# Swaps in an Antibody Against an Excisionase-Family DNA-Binding Domain

The target was a DNA-binding domain-containing protein of the excisionase family, from Hyphomicrobiales. The surface covered by the binder centered on target helix residues M19, I20, F53 and I57, which are largely nonpolar, with the charged E16 and K50 nearby. Loops added Y12, the small residues G22, S23 and T24, and L60.

Target sequence: MQTTDQFTKLFYSVAEIAMITGSTTAMIYKMRERGELVFRKFGGKTVILKSDFDAYIANLQVCPAEPQVCNRRGSRAA

The binder was an antibody Fv, numbered sequentially along each chain. Three heavy-chain CDR-H2 phenylalanines, F52, F55 and F57, lay against target I20. Heavy-chain Q101 and P103, in CDR-H3, met the target's G22–T24 loop, and light-chain CDR-L3 covered I20, I57 and L60.

Starting heavy and light chains: VH: QVQLVQSGAEVKKPGESLKISCKGSGYTFTENAIGWVRQKPGKGLEWVGIIFIQFDFTRYSPSFQGLVTFSADKSSSTAYLQWSSLQASDTAIYYCARDRQTPNYWVLDVWGQGTTVTVSS VL: QSVLTQPPSASGTPGQRVTISCSGGSSNIRRNNVNWYQQLPATAPKLLIYNNNKRPSGVSDRFSGSKSGTSASLAISGLQSVDEADYFCAAREVNQLVRLFGGGTKLTVL

Modelled complex:
């Protein structure tokens, strides 16, 4: 018996990533240019592997609750 | 009309599993995301996370990562929220809502009626 | 992550104008639009204001919203007893993947 999803979604198009992130496709290409998101080729088409997108997500900047400065908009003691 | 209808109230004991549902109708369910929102008794709204059904993509709030799982059944237009092991602190009302966004637009425009989950000994 | 801060309560008398503030930061409200949700007692939240100042169909024009810098405001004119509810601001973080709610403001109509 196969899983409920016979094929786990392994890669995304640029348009799909744009929709998930609420961004334009132009911004997705800029993320690639900045080295933040890895693009691959599959059959001559540009794709983003799910594992590479998960890595991008994991590396997003987070403003920590600790005193370390990330994006100070005033005191963040709380 | 666009509706989200959630499963009925649940009374559970700590350590039990639970899966609650959110069925969408009146729109193309698979082309829209579902957000989950928790409200503990007497408290405000907390974003639990989002499932993009069309793309099989889930994102959890850091506070809920590893504590809950989202899933969906495209053929029945139903999204699910589940726990493998409930705790008393999971006692709350859980809402589903349709999440719609573009670069310049984001709303939770349609809300389910909520599912009350009570976890007590 | 940053937290959207609202006063925990607000009050007014019928006919008055009340405002509810929502303070965020440069990683959310400054760059992204603000929504407001109304939660009447024992009901699900309802979208009240979106894109800072726009009303969905069916929402009274007594409700208005605004945004300036890292802050947003909901105004209720001609206050009525039926406006007694909890009000939540909401916005996306700059990464567009995280959704934030304010802590909520309980509005009492005296």
């Amino acid at each position: 018996m196969q899983t409920t999803d016979q094929f786990t979604k392994l890669f995304y198009s640029v348009a799909e990533i744009a929709m998930i992130t609420g961004s334009t496709t132009a911004m997705i290409y800029k993320m690639r240019e900045r080295g933040e998101l890895v693009f691959r080729k599959f059959g001559g088409k540009t794709v983003i592997l799910k594992s590479d997108f998960d890595a991008y997500i994991a590396n997003l900047q987070v403003c920590p609750a600790e005193p370390q400065v990330c994006n100070r908009r005033g005191s963040r003691a709380a | 009309q666009v509706q989200l209808v959630q499963s009925g109230a649940e009374v559970k004991k700590p350590g039990e599993s639970l899966k609650i549902s959110c069925k969408g109708s009146g729109y193309t369910f698979t082309e829209n995301a579902i957000g989950w929102v928790r409200q503990k008794p007497g408290k405000g709204l907390e974003w639990v996370g989002i499932i993009f059904i069309q793309f099989d993509f889930t994102r959890y709030s850091p506070s809920f990562q590893g504590l809950v799982t989202f899933s969906a059944d495209k053929s029945s237009s139903t999204a699910y929220l589940q726990w493998s092991s409930l705790q008393a602190s999971d006692t709350a009302i859980y809402y589903c809502a349709r999440d719609r966004q573009t670069p310049n637009y984001w709303v939770l425009d349609v809300w389910g009626q909520g599912t009350t989950v009570t976890v007590s000994s | 992550q940053s937290v959207l801060t609202q006063p925990p309560s607000a009050s007014g008398t019928p006919g008055q104008r009340v405002t509810i503030s929502c303070s965020g930061g440069s990683s959310n409200i400054r760059r992204n639009n603000v929504n407001w949700y109304q939660q009447l007692p024992a009901t699900a939240p309802k979208l009240l204001i979106y894109n800072n100042n726009k009303r969905p169909s069916g929402v009274s024009d007594r409700f208005s919203g605004s945004k300036s810098g890292t802050s947003a405001s909901l105004a209720i004119s001609g206050l009525q007893s039926v406006d007694e509810a909890d009000y939540f601001c909401a916005a996306r973080e700059v990464n567009q993947l995280v959704r934030l709610f304010g802590g909520g403001t309980k509005l009492t109509v005296l």

The structures and every effect on binding described here are computed, plausible estimates from a structure prediction model, and nothing was measured.

1. The first candidate carried heavy-chain swaps F57L and Q101I. F57 lay against target I20 and F53, while the Q101 side chain hydrogen-bonded to the backbone of target M19 and I20 and rested on G22. Logged against the parent sequence, F57L with Q101I was predicted to be far worse, so the parent stayed. The model gave no reliable placement for the new residues. A likely factor is that isoleucine cannot form the hydrogen bonds glutamine made.

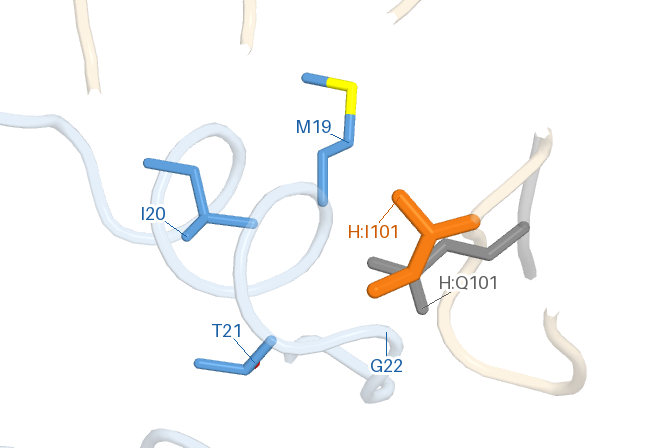
Heavy-chain Q101I laid onto the earlier design's pose, with the old side chain in gray, the new one in orange and target residues M19, I20, T21 and G22 in blue. Throughout, dashed lines are the polar contacts of just the one model drawn; the text goes by what most predictions agree on, which may be fewer bonds.

2. The next candidate paired light-chain swaps S27R (CDR-L1) and R92N (CDR-L3). S27 had no steady contact with the target, and R92 only grazed target G22. Given S27R and R92N, predicted binding to the target dropped sharply, and the parent sequence was kept. No trustworthy pose came back, and such slight starting contacts do not explain so large a fall.

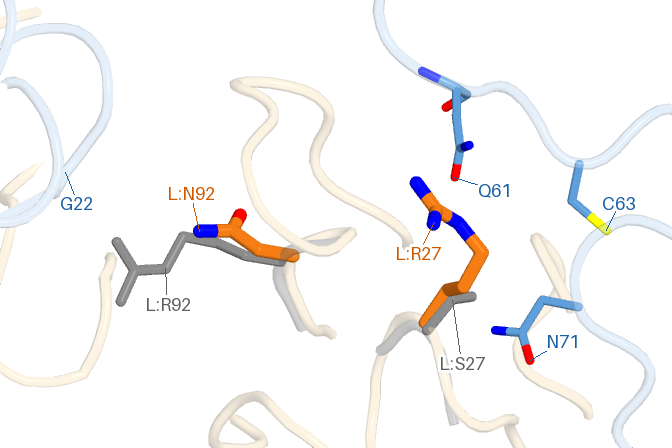
Light-chain S27R and R92N laid onto the earlier design's pose, near target residues G22, Q61, C63 and N71.

3. Here heavy-chain T102S was combined with light-chain L97R. T102 lightly touched target G22, while L97 sat against target I20, T21 and I57. Within the binding region, this pair was predicted to disfavor binding strongly, and the parent sequence stood. The new contacts could not be modelled with confidence. Arginine's charge probably suited the nonpolar I20 and I57 poorly, though the T102 swap may have contributed.

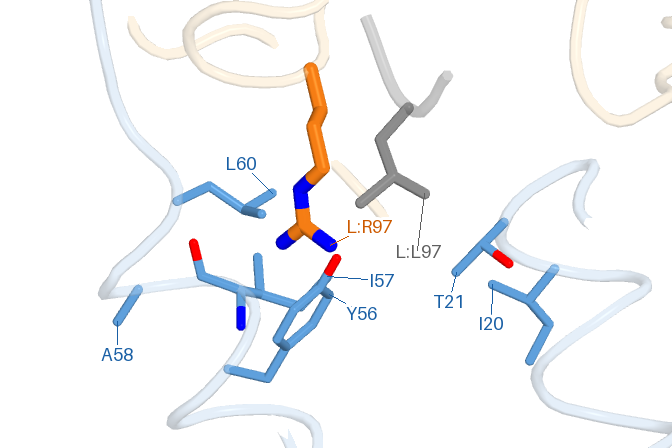
Light-chain L97R laid onto the earlier design's pose, near target residues I20, T21, Y56, I57, A58 and L60.

4. This candidate carried heavy-chain F55Y and F57N. F55 hydrogen-bonded through its backbone to target Y12 and covered E16, M19 and I20; F57 covered I20 and F53. Scored against the parent sequence, the variant's predicted binding was judged far worse, and it was set aside. Its interface was too uncertain to read. A plausible reason is that asparagine, small and polar, replaced an aromatic ring beside I20 and F53.

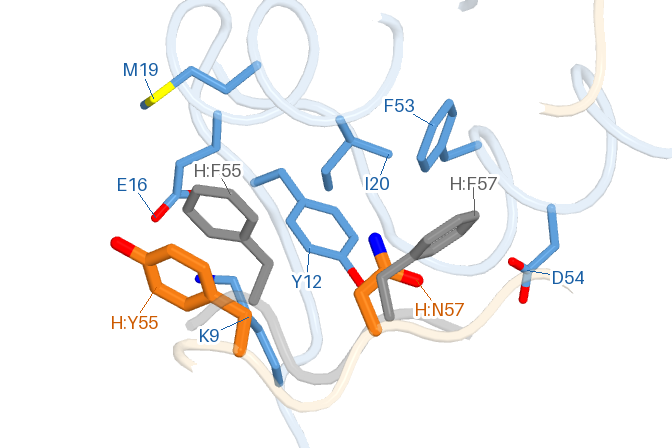
Heavy-chain F55Y and F57N laid onto the earlier design's pose, near target residues K9, Y12, E16, M19, I20, F53 and D54.

5. The swaps here were heavy-chain R59N, in CDR-H2, and light-chain N95L, in CDR-L3. R59 rested on target I57, and N95 on target L60. Carrying both, the binder was predicted to attach more firmly, and this variant became the parent sequence. The pose shifted. N59 only brushed I57, while L95 made light contact with target M27, I57 and L60. Elsewhere, heavy-chain D56 gained a backbone hydrogen bond to Y12, and F57 reached K50. Leucine probably suited its nonpolar neighbors better than asparagine had, but the two swaps were not separated.

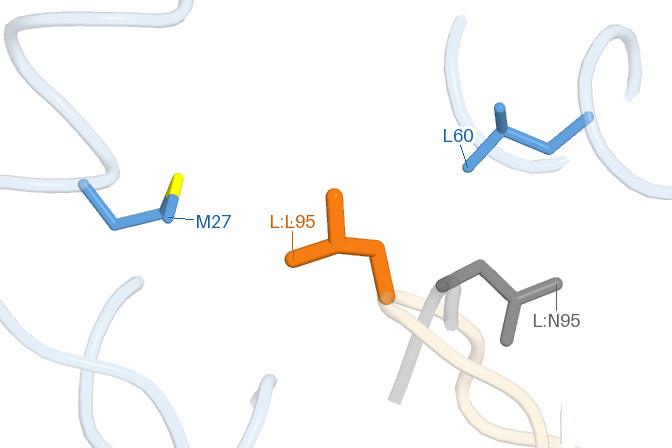
Light-chain N95L near target residues M27 and L60.

6. Heavy-chain F52Y and F57Y were introduced together. F52 lay against target I20; in the new parent sequence, F57 touched Y12, I20, K50 and F53. The log entry for F52Y with F57Y against that parent read worse, as a prediction, and the parent was retained. Yet contacts had been added: the Y52 side chain hydrogen-bonded to the backbone of I20, Y57 hydrogen-bonded to D54, and P103 reached G22 in a shifted pose. The contacts do not account for the result, a reminder that more hydrogen bonds need not mean a better prediction.

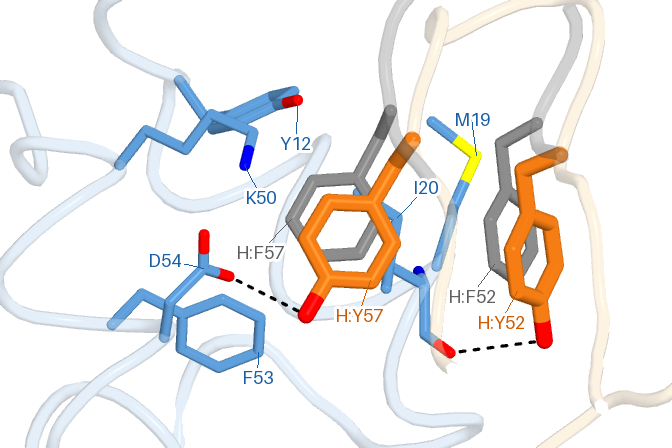
Heavy-chain F57Y and F52Y near target residues Y12, M19, I20, K50, F53 and D54.

7. This candidate joined heavy-chain N59G to light-chain L97N. N59 made only slight contact with target I57, and L97 lay against I20. Given these swaps, predicted binding fell by a large margin, and the parent sequence remained. The model offered no dependable view of the altered contacts. The likelier cause is polar asparagine replacing leucine beside nonpolar I20, although N59G cannot be excluded.

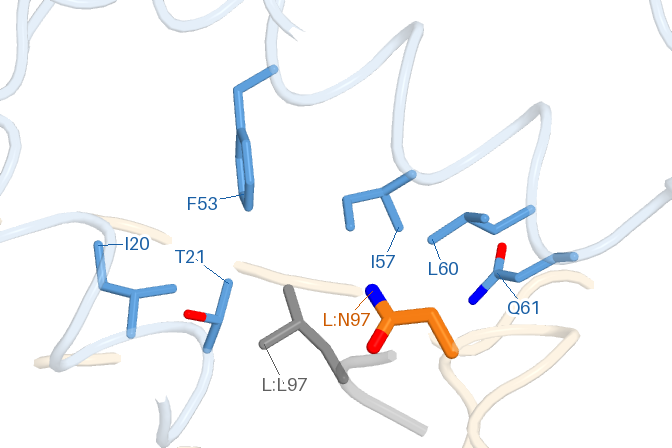
Light-chain L97N laid onto the earlier design's pose, near target residues I20, T21, F53, I57, L60 and Q61.

8. Heavy-chain F57L returned, now with P103I. F57 touched target Y12, I20, K50 and F53, and P103 sat against S23 and T24. Both swaps fell within the binding region, where together they were predicted to disfavor binding strongly; the parent sequence was unchanged. No pose was firm enough to interpret. Leucine is smaller than phenylalanine and has no aromatic ring, which may have weakened the cover over I20 and F53.

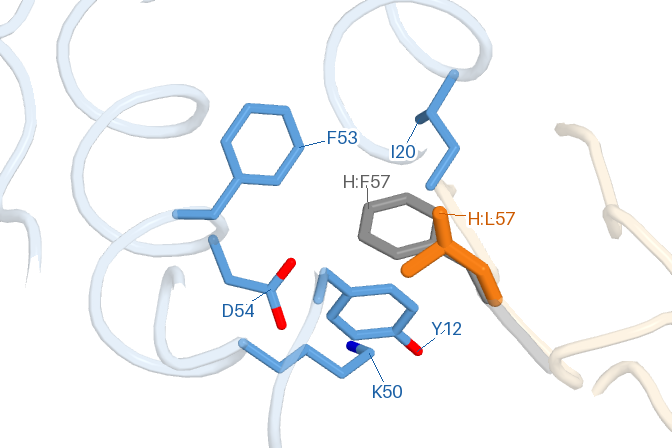
Heavy-chain F57L laid onto the earlier design's pose, near target residues Y12, I20, K50, F53 and D54.

9. The swaps were heavy-chain F55L and T102P. F55 held its backbone hydrogen bond to target Y12 and covered E16, M19 and I20, while T102 skimmed G22. Scored against the parent sequence, this variant was judged far worse in predicted binding and was dropped. The resulting contacts were not resolved reliably. Proline restricts the backbone, so T102P may have disturbed CDR-H3, but F55L was changed at the same time.

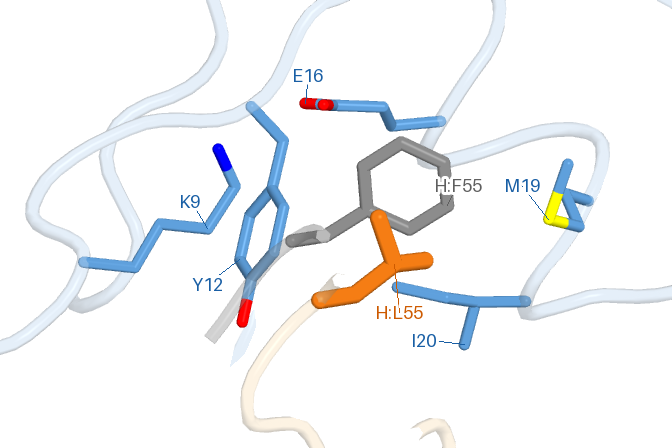
Heavy-chain F55L near target residues K9, Y12, E16, M19 and I20.

10. F55L appeared again in the heavy chain, this time with T102I. The parent contacts were the same: F55 with target Y12, E16, M19 and I20, and T102 lightly with G22. Carrying this pair, the binder was predicted to attach far less firmly, and the parent sequence was kept. L55 preserved the backbone bond to Y12 and its contact with E16 and I20, but not with M19. The pose shifted, D56 lost its backbone bond to Y12, and light-chain R92 gained a hydrogen bond to the backbone of G22. The lost contacts may have mattered, but which swap caused them is unclear.

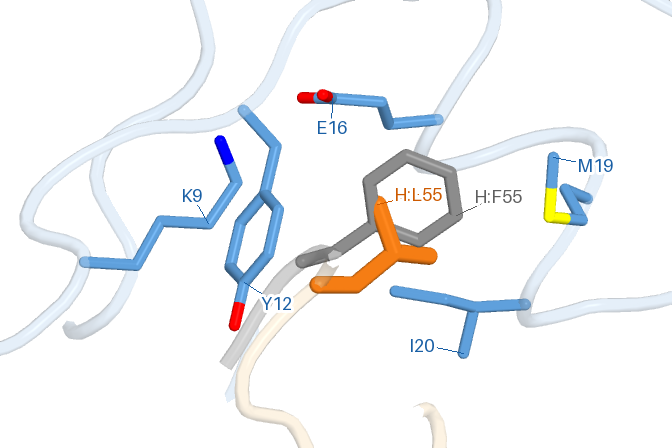
Heavy-chain F55L, from the pair with T102I, near target residues K9, Y12, E16, M19 and I20.

11. This candidate changed two CDR-H3 positions in the heavy chain, Q101N and P103S. The Q101 side chain hydrogen-bonded to the backbone of target M19 and I20 and touched G22; P103 rested on S23 and T24. Logged against the parent sequence, the pair was predicted to be worse, and it was not carried forward. N101 kept only the hydrogen bond to I20, and S103 touched only S23. Both replacements are smaller, which probably shortened their reach.

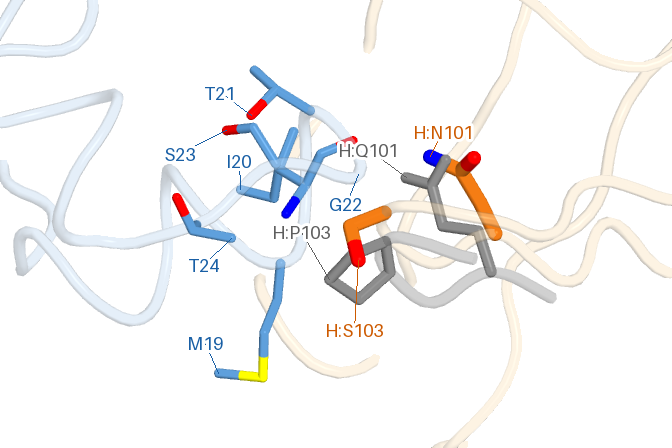
Heavy-chain Q101N and P103S near target residues M19, I20, T21, G22, S23 and T24.

12. Heavy-chain F52L was paired with light-chain R92L. F52 lay against target I20, and R92 faintly touched T21 and G22. Given F52L and R92L, predicted binding dropped steeply, leaving the parent sequence in place. The modelled interface was too unsure to show what the leucines did. Losing the aromatic ring beside I20 is one possible cause.

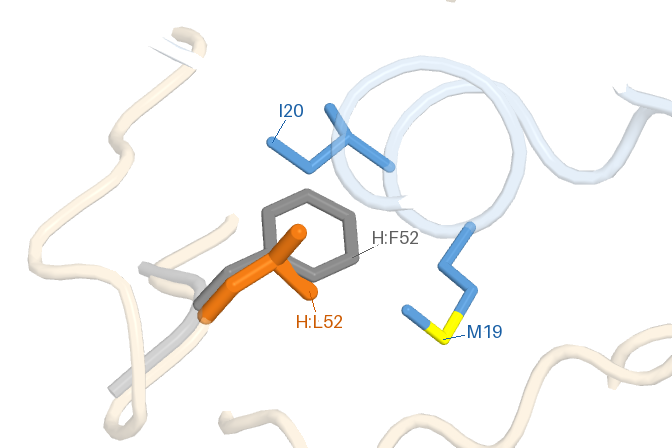
Heavy-chain F52L laid onto the earlier design's pose, near target residues M19 and I20.

13. The swaps were heavy-chain P103G and light-chain L95N, the latter restoring the original asparagine. P103 sat against target S23 and T24; L95 lightly touched M27, I57 and L60. Within the binding region, the pair was predicted to disfavor binding strongly, and the parent sequence was retained. G103 merely grazed G22, N95 kept a faint touch on L60, and F57 lost K50 as the pose shifted. Glycine has no side chain to cover S23 and T24, a likely part of the loss.

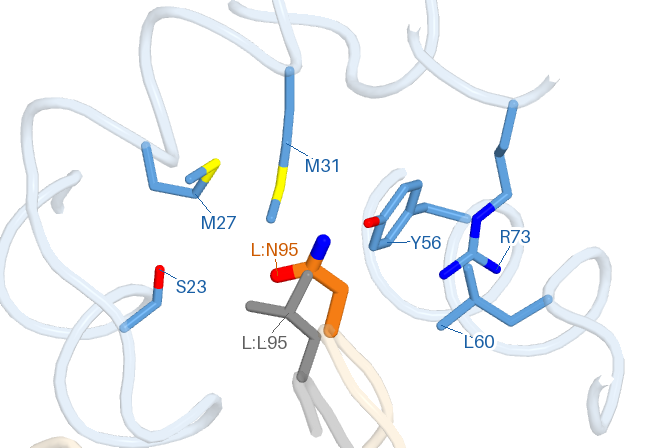
Light-chain L95N near target residues S23, M27, M31, Y56, L60 and R73.

14. Heavy-chain F55L was tried once more, now with F57W. F55 hydrogen-bonded through its backbone to target Y12 and covered E16, M19 and I20; F57 touched Y12, I20, K50 and F53. Scored against the parent sequence, the variant was judged better in predicted binding and became the new parent. L55 kept Y12, E16 and I20. W57 covered Y12, I20 and F53 and hydrogen-bonded to D54. In the shifted pose, light-chain L95 reached Q61 and V62, while L97 exchanged I20 for T21. Tryptophan's large aromatic side chain, able to hydrogen-bond as well, probably helped, though F55L came with it.

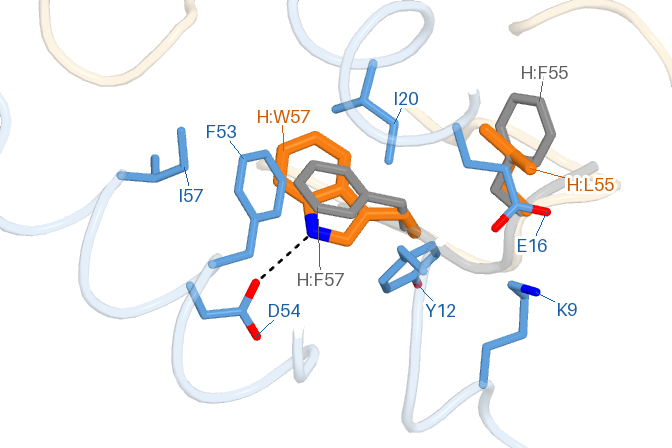
Heavy-chain F57W and F55L near target residues K9, Y12, E16, I20, F53, D54 and I57.

15. This candidate combined heavy-chain P103K with light-chain S27D. P103 lay against target S23 and T24, and S27 now rested on V62. Carrying both swaps, the binder was predicted to attach far less firmly, and the parent sequence stood. K103 still touched S23 and T24, and F52 gained M19, but D27 had no steady contact and L95 lost Q61 and V62. A charged aspartate was probably a poor neighbor for nonpolar V62.

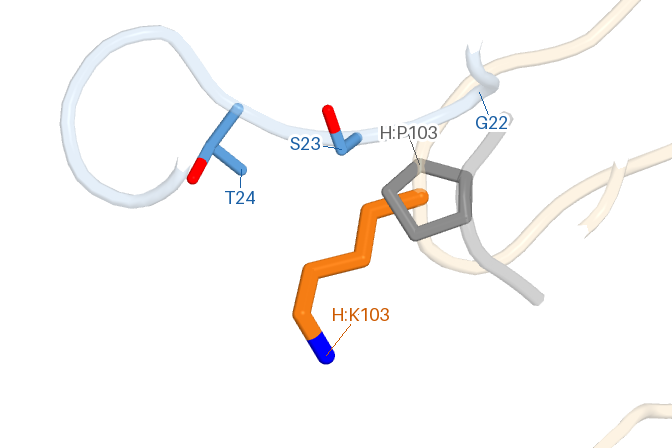
Heavy-chain P103K near target residues G22, S23 and T24.

The best design was therefore the parent sequence set by candidate 14, carrying heavy-chain F55L, F57W and R59N and light-chain N95L. It was predicted to bind far better than the starting design, with moderate confidence in its modelled interface.

Final heavy and light chains: VH: QVQLVQSGAEVKKPGESLKISCKGSGYTFTENAIGWVRQKPGKGLEWVGIIFIQLDWTNYSPSFQGLVTFSADKSSSTAYLQWSSLQASDTAIYYCARDRQTPNYWVLDVWGQGTTVTVSS VL: QSVLTQPPSASGTPGQRVTISCSGGSSNIRRNNVNWYQQLPATAPKLLIYNNNKRPSGVSDRFSGSKSGTSASLAISGLQSVDEADYFCAAREVLQLVRLFGGGTKLTVL

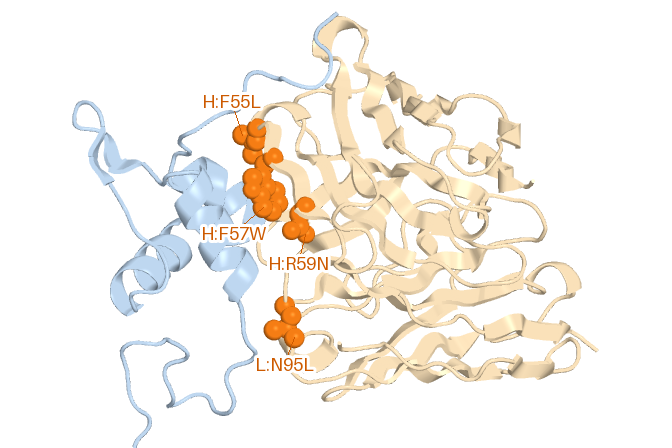
The whole final complex, with the target in pale blue, the binder in pale orange, and side chains that differ from the start as orange spheres.

**What this target wants from a binder**

Every candidate carried two swaps, so these lessons describe what the predictions favor, not proven effects of single residues.

The center of the interface is the nonpolar ground around target I20 and F53. Heavy-chain position 57 should carry a large aromatic side chain there: tryptophan appeared in the best design, while leucine, asparagine and tyrosine all came in weaker pairs. Position 52 is best left as phenylalanine, since neither tyrosine nor leucine was favored. Position 55 accepts leucine alongside W57, keeping its backbone bond to Y12, but F55L failed to help beside either T102 swap.

In CDR-H3, the predictions favor keeping Q101, whose side chain bonds to the backbone of M19 and I20, and P103, which covers S23 and T24. Isoleucine, serine, glycine and lysine at 103 all came in losing pairs. T102 is also best left alone, though its contact is too slight to explain why.

On the light chain, leucine suits positions 95 and 97, near L60, V62 and I57. Asparagine at either, or arginine at 97, appeared only in weaker candidates once compared with the leucine parent. Small, uncharged S27 and the original R92 are also favored. Heavy-chain position 59 matters less clearly: asparagine was accepted, while glycine came in a losing pair.

The main things to avoid are charge or small polar groups against the nonpolar surface, and the loss of side chains that reach the G22–T24 loop.